# Designing a minibinder against a 2Fe-2S ferredoxin-type protein

The target was a 2Fe-2S ferredoxin-type domain-containing protein from Burkholderiales.

Target sequence: MPVMSETFLVTLQPGGETFTAAADQTLLLAGLAASIKLPWSCRTGTCRSCISRLVQGRIEHRIPWPGLSAEEKADGFILPCVAEARSDVTIICGA

Starting binder sequence: NALREFHQRVRKDTRLTLRNIRRQIRVILRKKGRSRRARREIREMVRSQLINLLISIRIDFIELLQQL

All structures and binding effects described here were predicted by computation, and none was measured in an experiment.

## Polar contacts along the target's cysteine-bearing loop

Step 1 made the mutation Q49H in helix 2 of the binder, and the calculation strongly disfavored it. Q49 had formed hydrogen bonds to target T46 and to the backbone of target W65, linking two loop segments. With histidine, the binder could not be placed reliably on the target. Histidine can also donate and accept hydrogen bonds, but its rigid ring probably could not match the reach of the glutamine amide. The starting design remained the current lead.

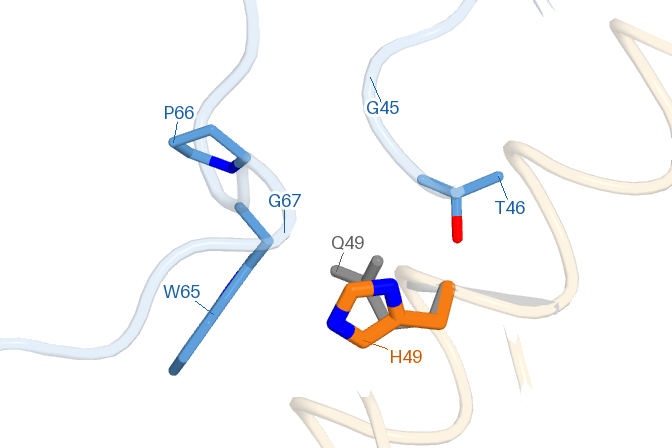
Q49H laid onto the earlier pose, with the old side chain in gray, the new one in orange, and target residues including T46 and W65 in blue. These views use one predicted model apiece and draw its polar contacts as dashes; a bond that most other predictions lack is treated as absent in the text.

Step 2 introduced R9Q/S56Q, which was expected to give a much weaker binder. In helix 1, R9 had rested against target W40, near the like charge of target R43. In helix 2, S56 had hydrogen-bonded to the backbone of target C42 and fitted against target C42 and T44. The variant had no dependable binding mode. Glutamine may have been too long for the serine's niche, or a poorer partner than arginine for the tryptophan ring, and this step could not separate the two effects.

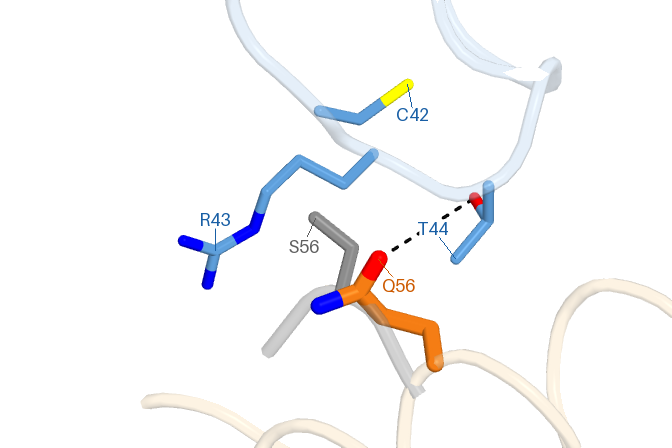
S56Q beside target C42, R43 and T44.

In step 3, D13Y/N52Y was heavily disfavored by the calculation. D13, in helix 1, had hydrogen-bonded to target S41 and touched target C42 and C47. N52, in helix 2, had made a backbone hydrogen bond to target T44 and lain against target T46. No convincing complex emerged with the tyrosines. Large rings in place of short polar side chains plausibly crowded the loop, although either mutation could have been responsible.

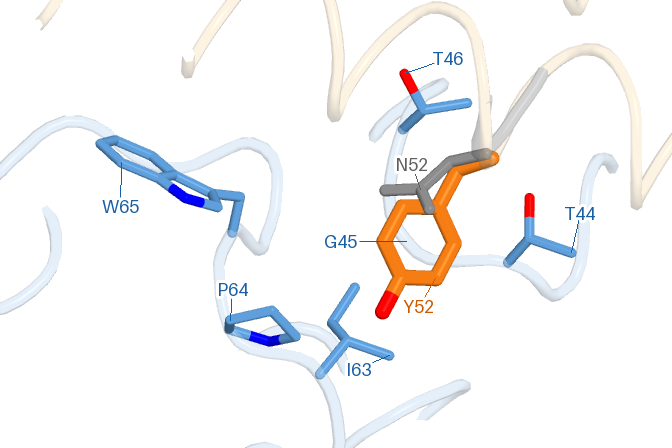
N52Y overlaid on the earlier pose, near target T44, T46 and W65.

## Around target R43 and S69

Step 4 tested D60E, and the result was expected to be a far weaker binder. D60, in helix 2, had formed a salt bridge with target R43. Glutamate kept the charge and added just one methylene group, yet the binder's position became uncertain. This suggested that the site depended on where the carboxylate sat as well as on its charge.

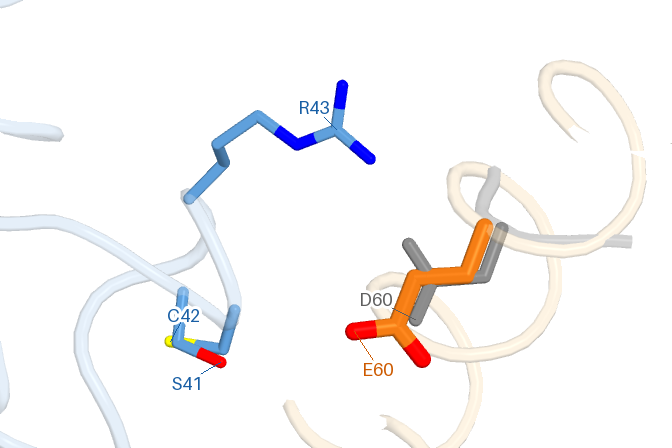
D60E on the earlier pose, with target S41, C42 and R43.

The calculation strongly disfavored step 5, V27Q/E63D. V27, in helix 1, had contacted target S69, while E63, in helix 2, had formed another salt bridge with target R43. The variant gave no trustworthy arrangement from which to read new contacts. The shorter aspartate may have fallen short of the arginine, or the flexible, polar glutamine may have replaced valine poorly. The starting design was still the current lead.

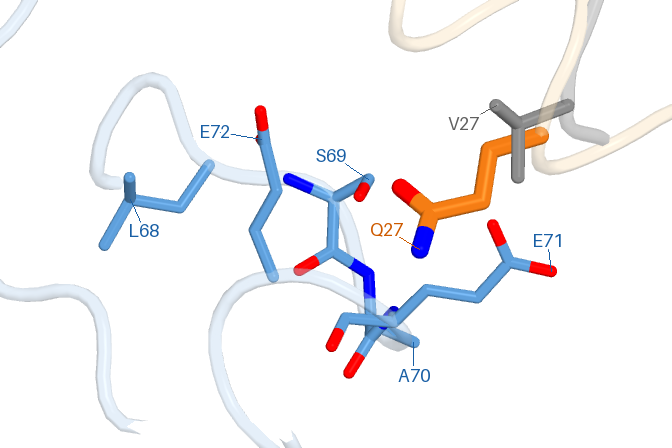
V27Q laid onto the earlier pose, beside target S69, E71 and E72.

## The target's W65 loop and the helix after it

Step 6 made E44L in helix 2, a mutation strongly favored by the calculation. E44 had lain against target W65, whereas L44 made no consistent target contact in this model, so the contacts did not explain the gain. Removing a charge from beside an aromatic ring may have helped, as may leucine's strong tendency to form helices. E44L was carried forward in the current lead.

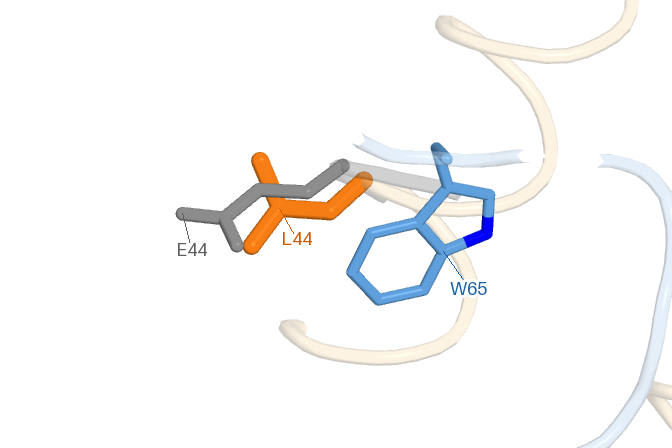
E44L and target W65.

With R23H, step 7 produced what was expected to be a weaker binder than the current lead. R23, in helix 1, had formed a salt bridge with target E72 while sitting near the positive charge of target R48. H23 only grazed target S69 and E72. Nearby, binder N20 gained a hydrogen bond to the backbone of target T46 and a contact with target G67. The lost salt bridge apparently mattered more than these gains or any relief of repulsion, and arginine was retained.

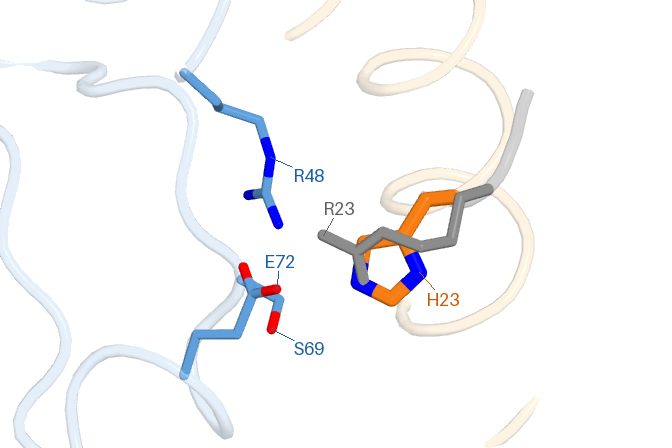
R23H among target R48, S69 and E72.

Step 8, N20Y, was sharply disfavored by the calculation. In the current lead, N20 of helix 1 leaned on target R48 and hydrogen-bonded to the backbone of target G67. The tyrosine variant could not be positioned with confidence. Glycine leaves its backbone accessible to a small amide, and a bulky ring probably could not reproduce that close approach.

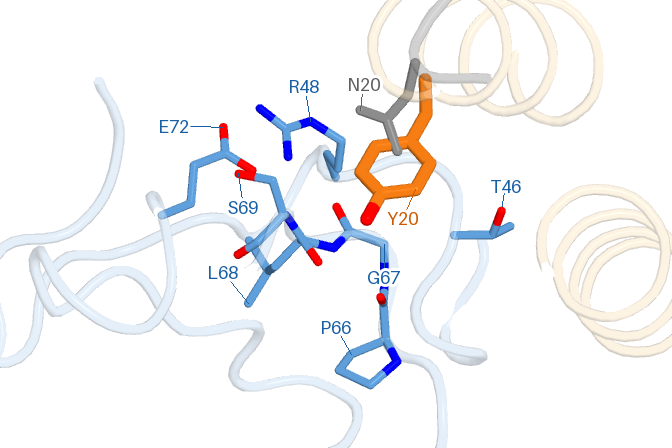
N20Y overlaid on the earlier pose, near target T46, R48 and G67.

Step 9 introduced E41Y in helix 2 and was expected to yield a stronger binder. E41 had lacked any lasting contact with the target, but Y41 packed against target W65, and binder Q24 picked up a contact with target S69. An aromatic ring offers tryptophan a broad, largely nonpolar surface, which was a likely source of the gain. The current lead now carried E41Y/E44L.

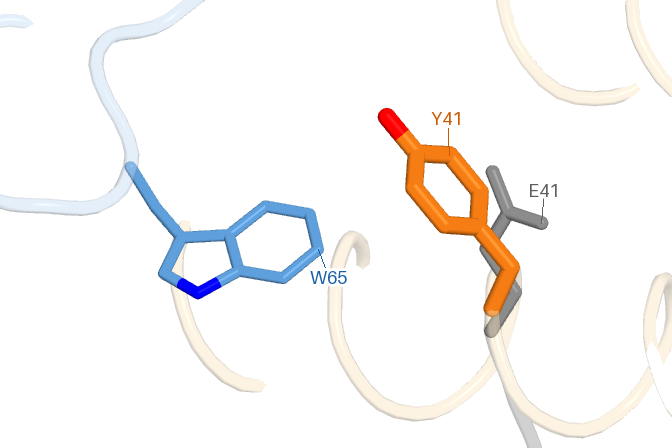
E41Y next to target W65.

## The stretch from target W40 to T46

In step 10, the calculation strongly disfavored I55R. I55, in helix 2, had packed against target T44, and the arginine variant had no well-defined binding mode. Isoleucine can cover the methyl group of a threonine, and a long, charged side chain was presumably a poor substitute. The added positive charge may also have been unwelcome on a loop that carried target R43.

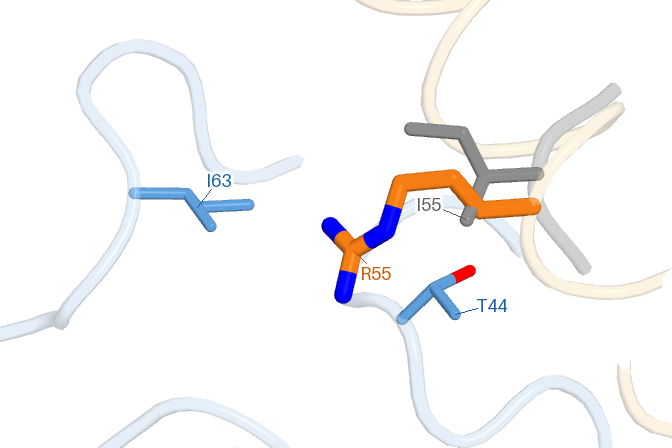
I55R with target T44 and I63.

Step 11 made R9Y, and the variant was expected to be a much weaker binder. In the current lead, binder R9 lay against target W40 and hydrogen-bonded to both the backbone and the side chain of target S41. With tyrosine, no reliable complex was predicted. Placing a ring near a tryptophan was therefore not enough, probably because this site also relied on arginine's flexible reach and multiple hydrogen-bond donors.

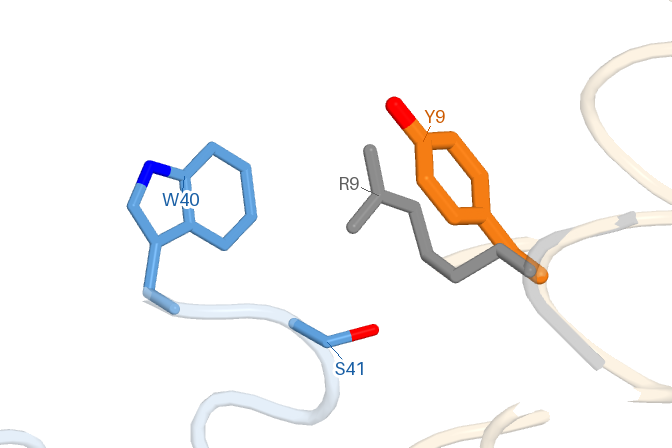
R9Y on the earlier pose, beside target W40 and S41.

Q49S, in step 12, was disfavored by the calculation. The new serine kept the backbone hydrogen bond to target T46, but lost glutamine's other bond to that residue and its bond to the backbone of target W65. The contact between binder Q24 and target S69 also disappeared. Serine seemed too short to span the two loops. Together with Q49H, this suggested that both the length and the amide geometry of glutamine mattered.

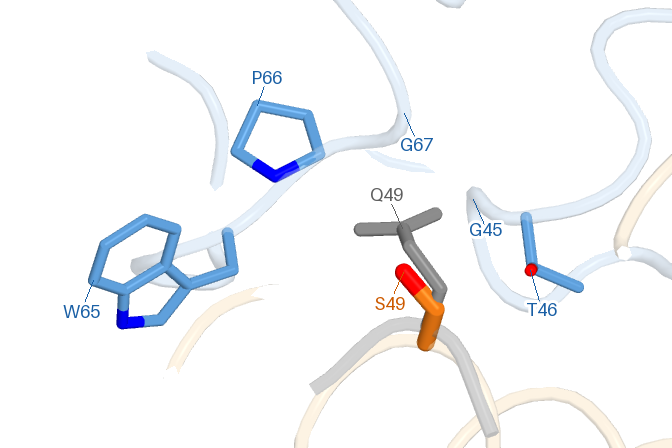
Q49S near target T46, W65 and G67.

## Packing against target W65, C47 and W40

Step 13 combined S48W/I55R in helix 2, and the pair was expected to make a far weaker binder. Binder S48 had touched only target W65, whereas W48 covered target P64 as well. R55 merely brushed target T44 and I63, in place of isoleucine's packing. Binder Q24 lost its contact with target S69, and binder L44 lost one it had by then acquired with target W65. Since I55R alone had fared very badly, it was the likelier cause, leaving the effect of S48W unresolved. The current lead was unchanged.

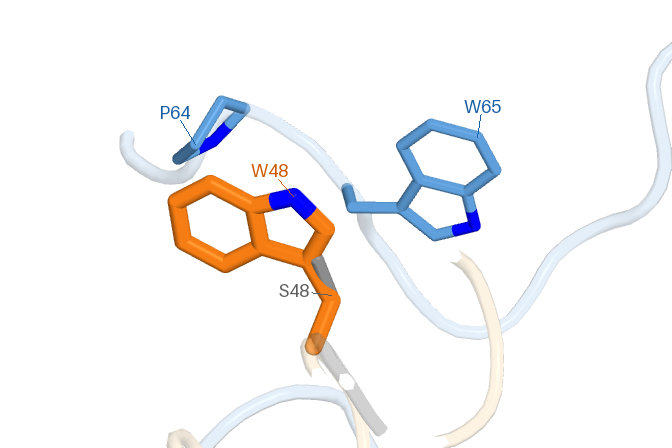
S48W beside target P64 and W65.

The calculation heavily disfavored L16F in step 14. L16, in helix 1, had sat against target C47, and the phenylalanine variant could not be placed dependably. Both side chains are hydrophobic, so the difficulty was probably one of size and shape, with a flat ring fitting poorly where branched leucine had been.

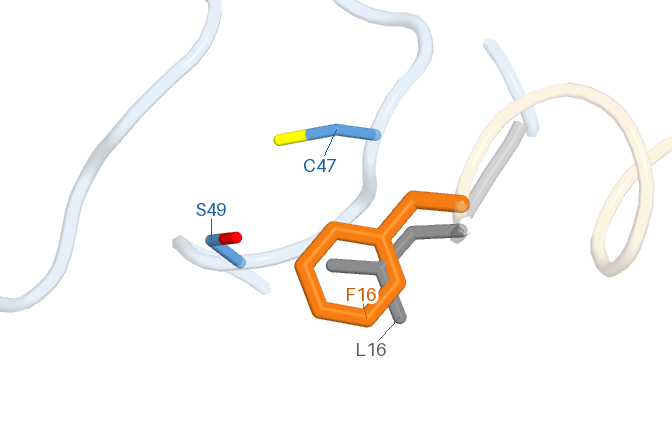
L16F laid onto the earlier pose, with target C47 and S49.

Step 15, R9N, was expected to give a weaker binder. N9 made no persistent target contact, giving up arginine's packing against target W40 and its hydrogen bonds to target S41. Binder Q24 also lost touch with target S69. Asparagine can form hydrogen bonds, but it apparently lacked the length to make them here, and R9 stayed in the current lead.

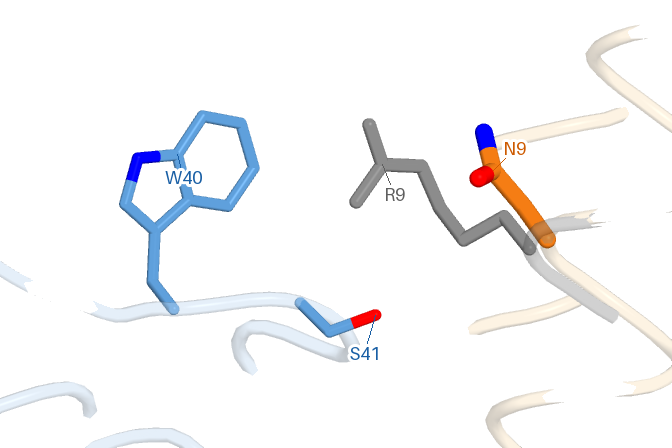
R9N with target W40 and S41.

Step 16 paired Q8R/S48W and was favored by the calculation. Position 8, in helix 1, had no stable target contact before or after the mutation. W48 again extended serine's contact with target W65 to include target P64. Binder L53 gained a contact with target T46, while binder R9 came near the like charge of target R43. Tryptophan packs well against proline and aromatic rings, making it a plausible contributor, but neither mutation was tested alone and an indirect effect of R8 remained possible. Both entered the current lead.

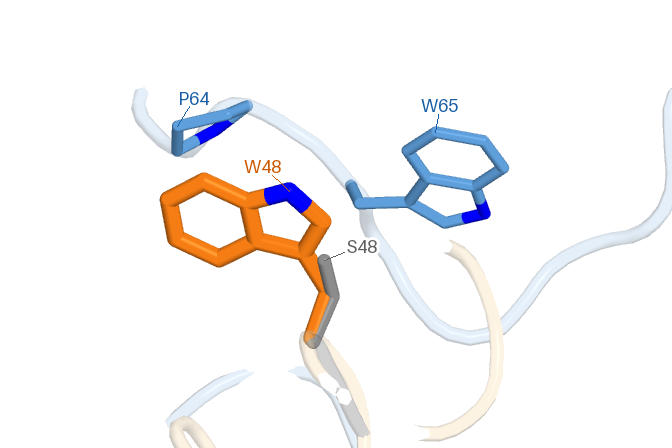
S48W shown with target P64 and W65.

In step 17, L16Y was expected to produce a much weaker binder. Y16 still contacted target C47, as leucine had, but binder L53 lost its contact with target T46. That small change hardly accounted for so large a drop. Taken with L16F, the result suggested that an aromatic ring at this position disturbed the seating of the binder, and the mutation was dropped.

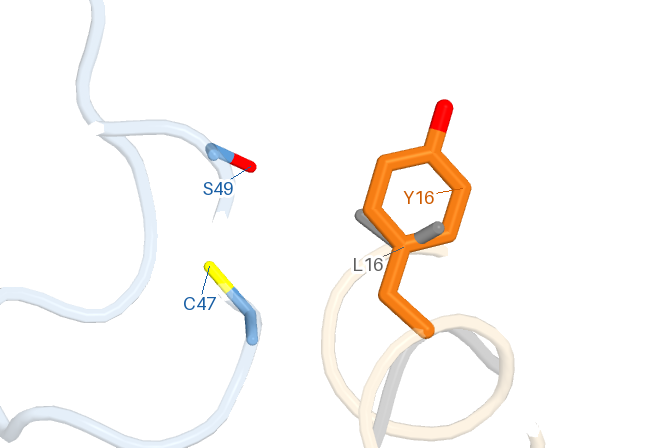
L16Y beside target C47 and S49.

## The interface as a whole

The best design came from step 16 and carried Q8R/E41Y/E44L/S48W. Its interface was predicted with confidence, and it was expected to be a much stronger binder than the starting design.

Final binder sequence: NALREFHRRVRKDTRLTLRNIRRQIRVILRKKGRSRRARRYIRLMVRWQLINLLISIRIDFIELLQQL

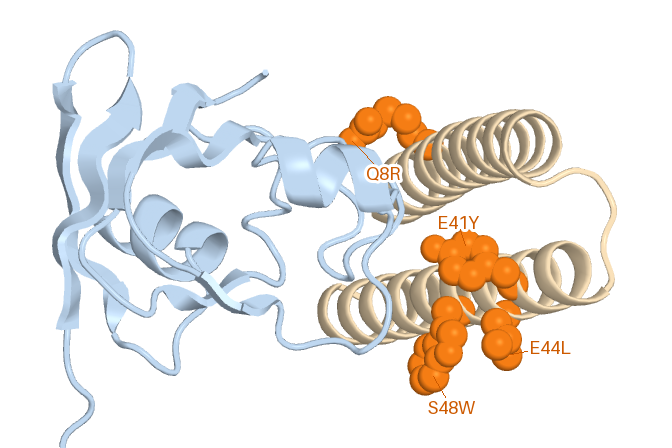
The whole final complex, with the target in pale blue, the binder in pale orange, and side chains that differ from the start as orange spheres.

The predictions favored aromatic and nonpolar side chains around target P64 and W65, supplied by binder Y41, L44, M45 and W48. Every step that improved the design included a mutation facing this patch, although W48 was favored only in company with R8.

Along the target loop from W40 to R48, the predictions favored keeping the original fit. This meant compact polar residues at binder D13, T17, N20, N52 and S56, aliphatic ones at L16, L53 and I55, a long hydrogen-bond donor at R9, and Q49 to bridge target T46 and W65. Complementary charges completed the modelled interface, with binder D60 and E63 facing target R43, binder R23 facing target E72, and binder K31 facing target E71. Support varied across these binder positions, since T17, K31, M45 and L53 were never mutated, and D13, N52, S56 and E63 were changed only in pairs.

The calculation disfavored aromatic rings at binder positions 9, 16 and 20, arginine at 55, shorter side chains at 9, 23 and 49, and even a slightly longer acid at 60. Overall, the predictions favored a binder that added nonpolar surface around target W65 while preserving side-chain size, reach and charge along the cysteine-bearing loop.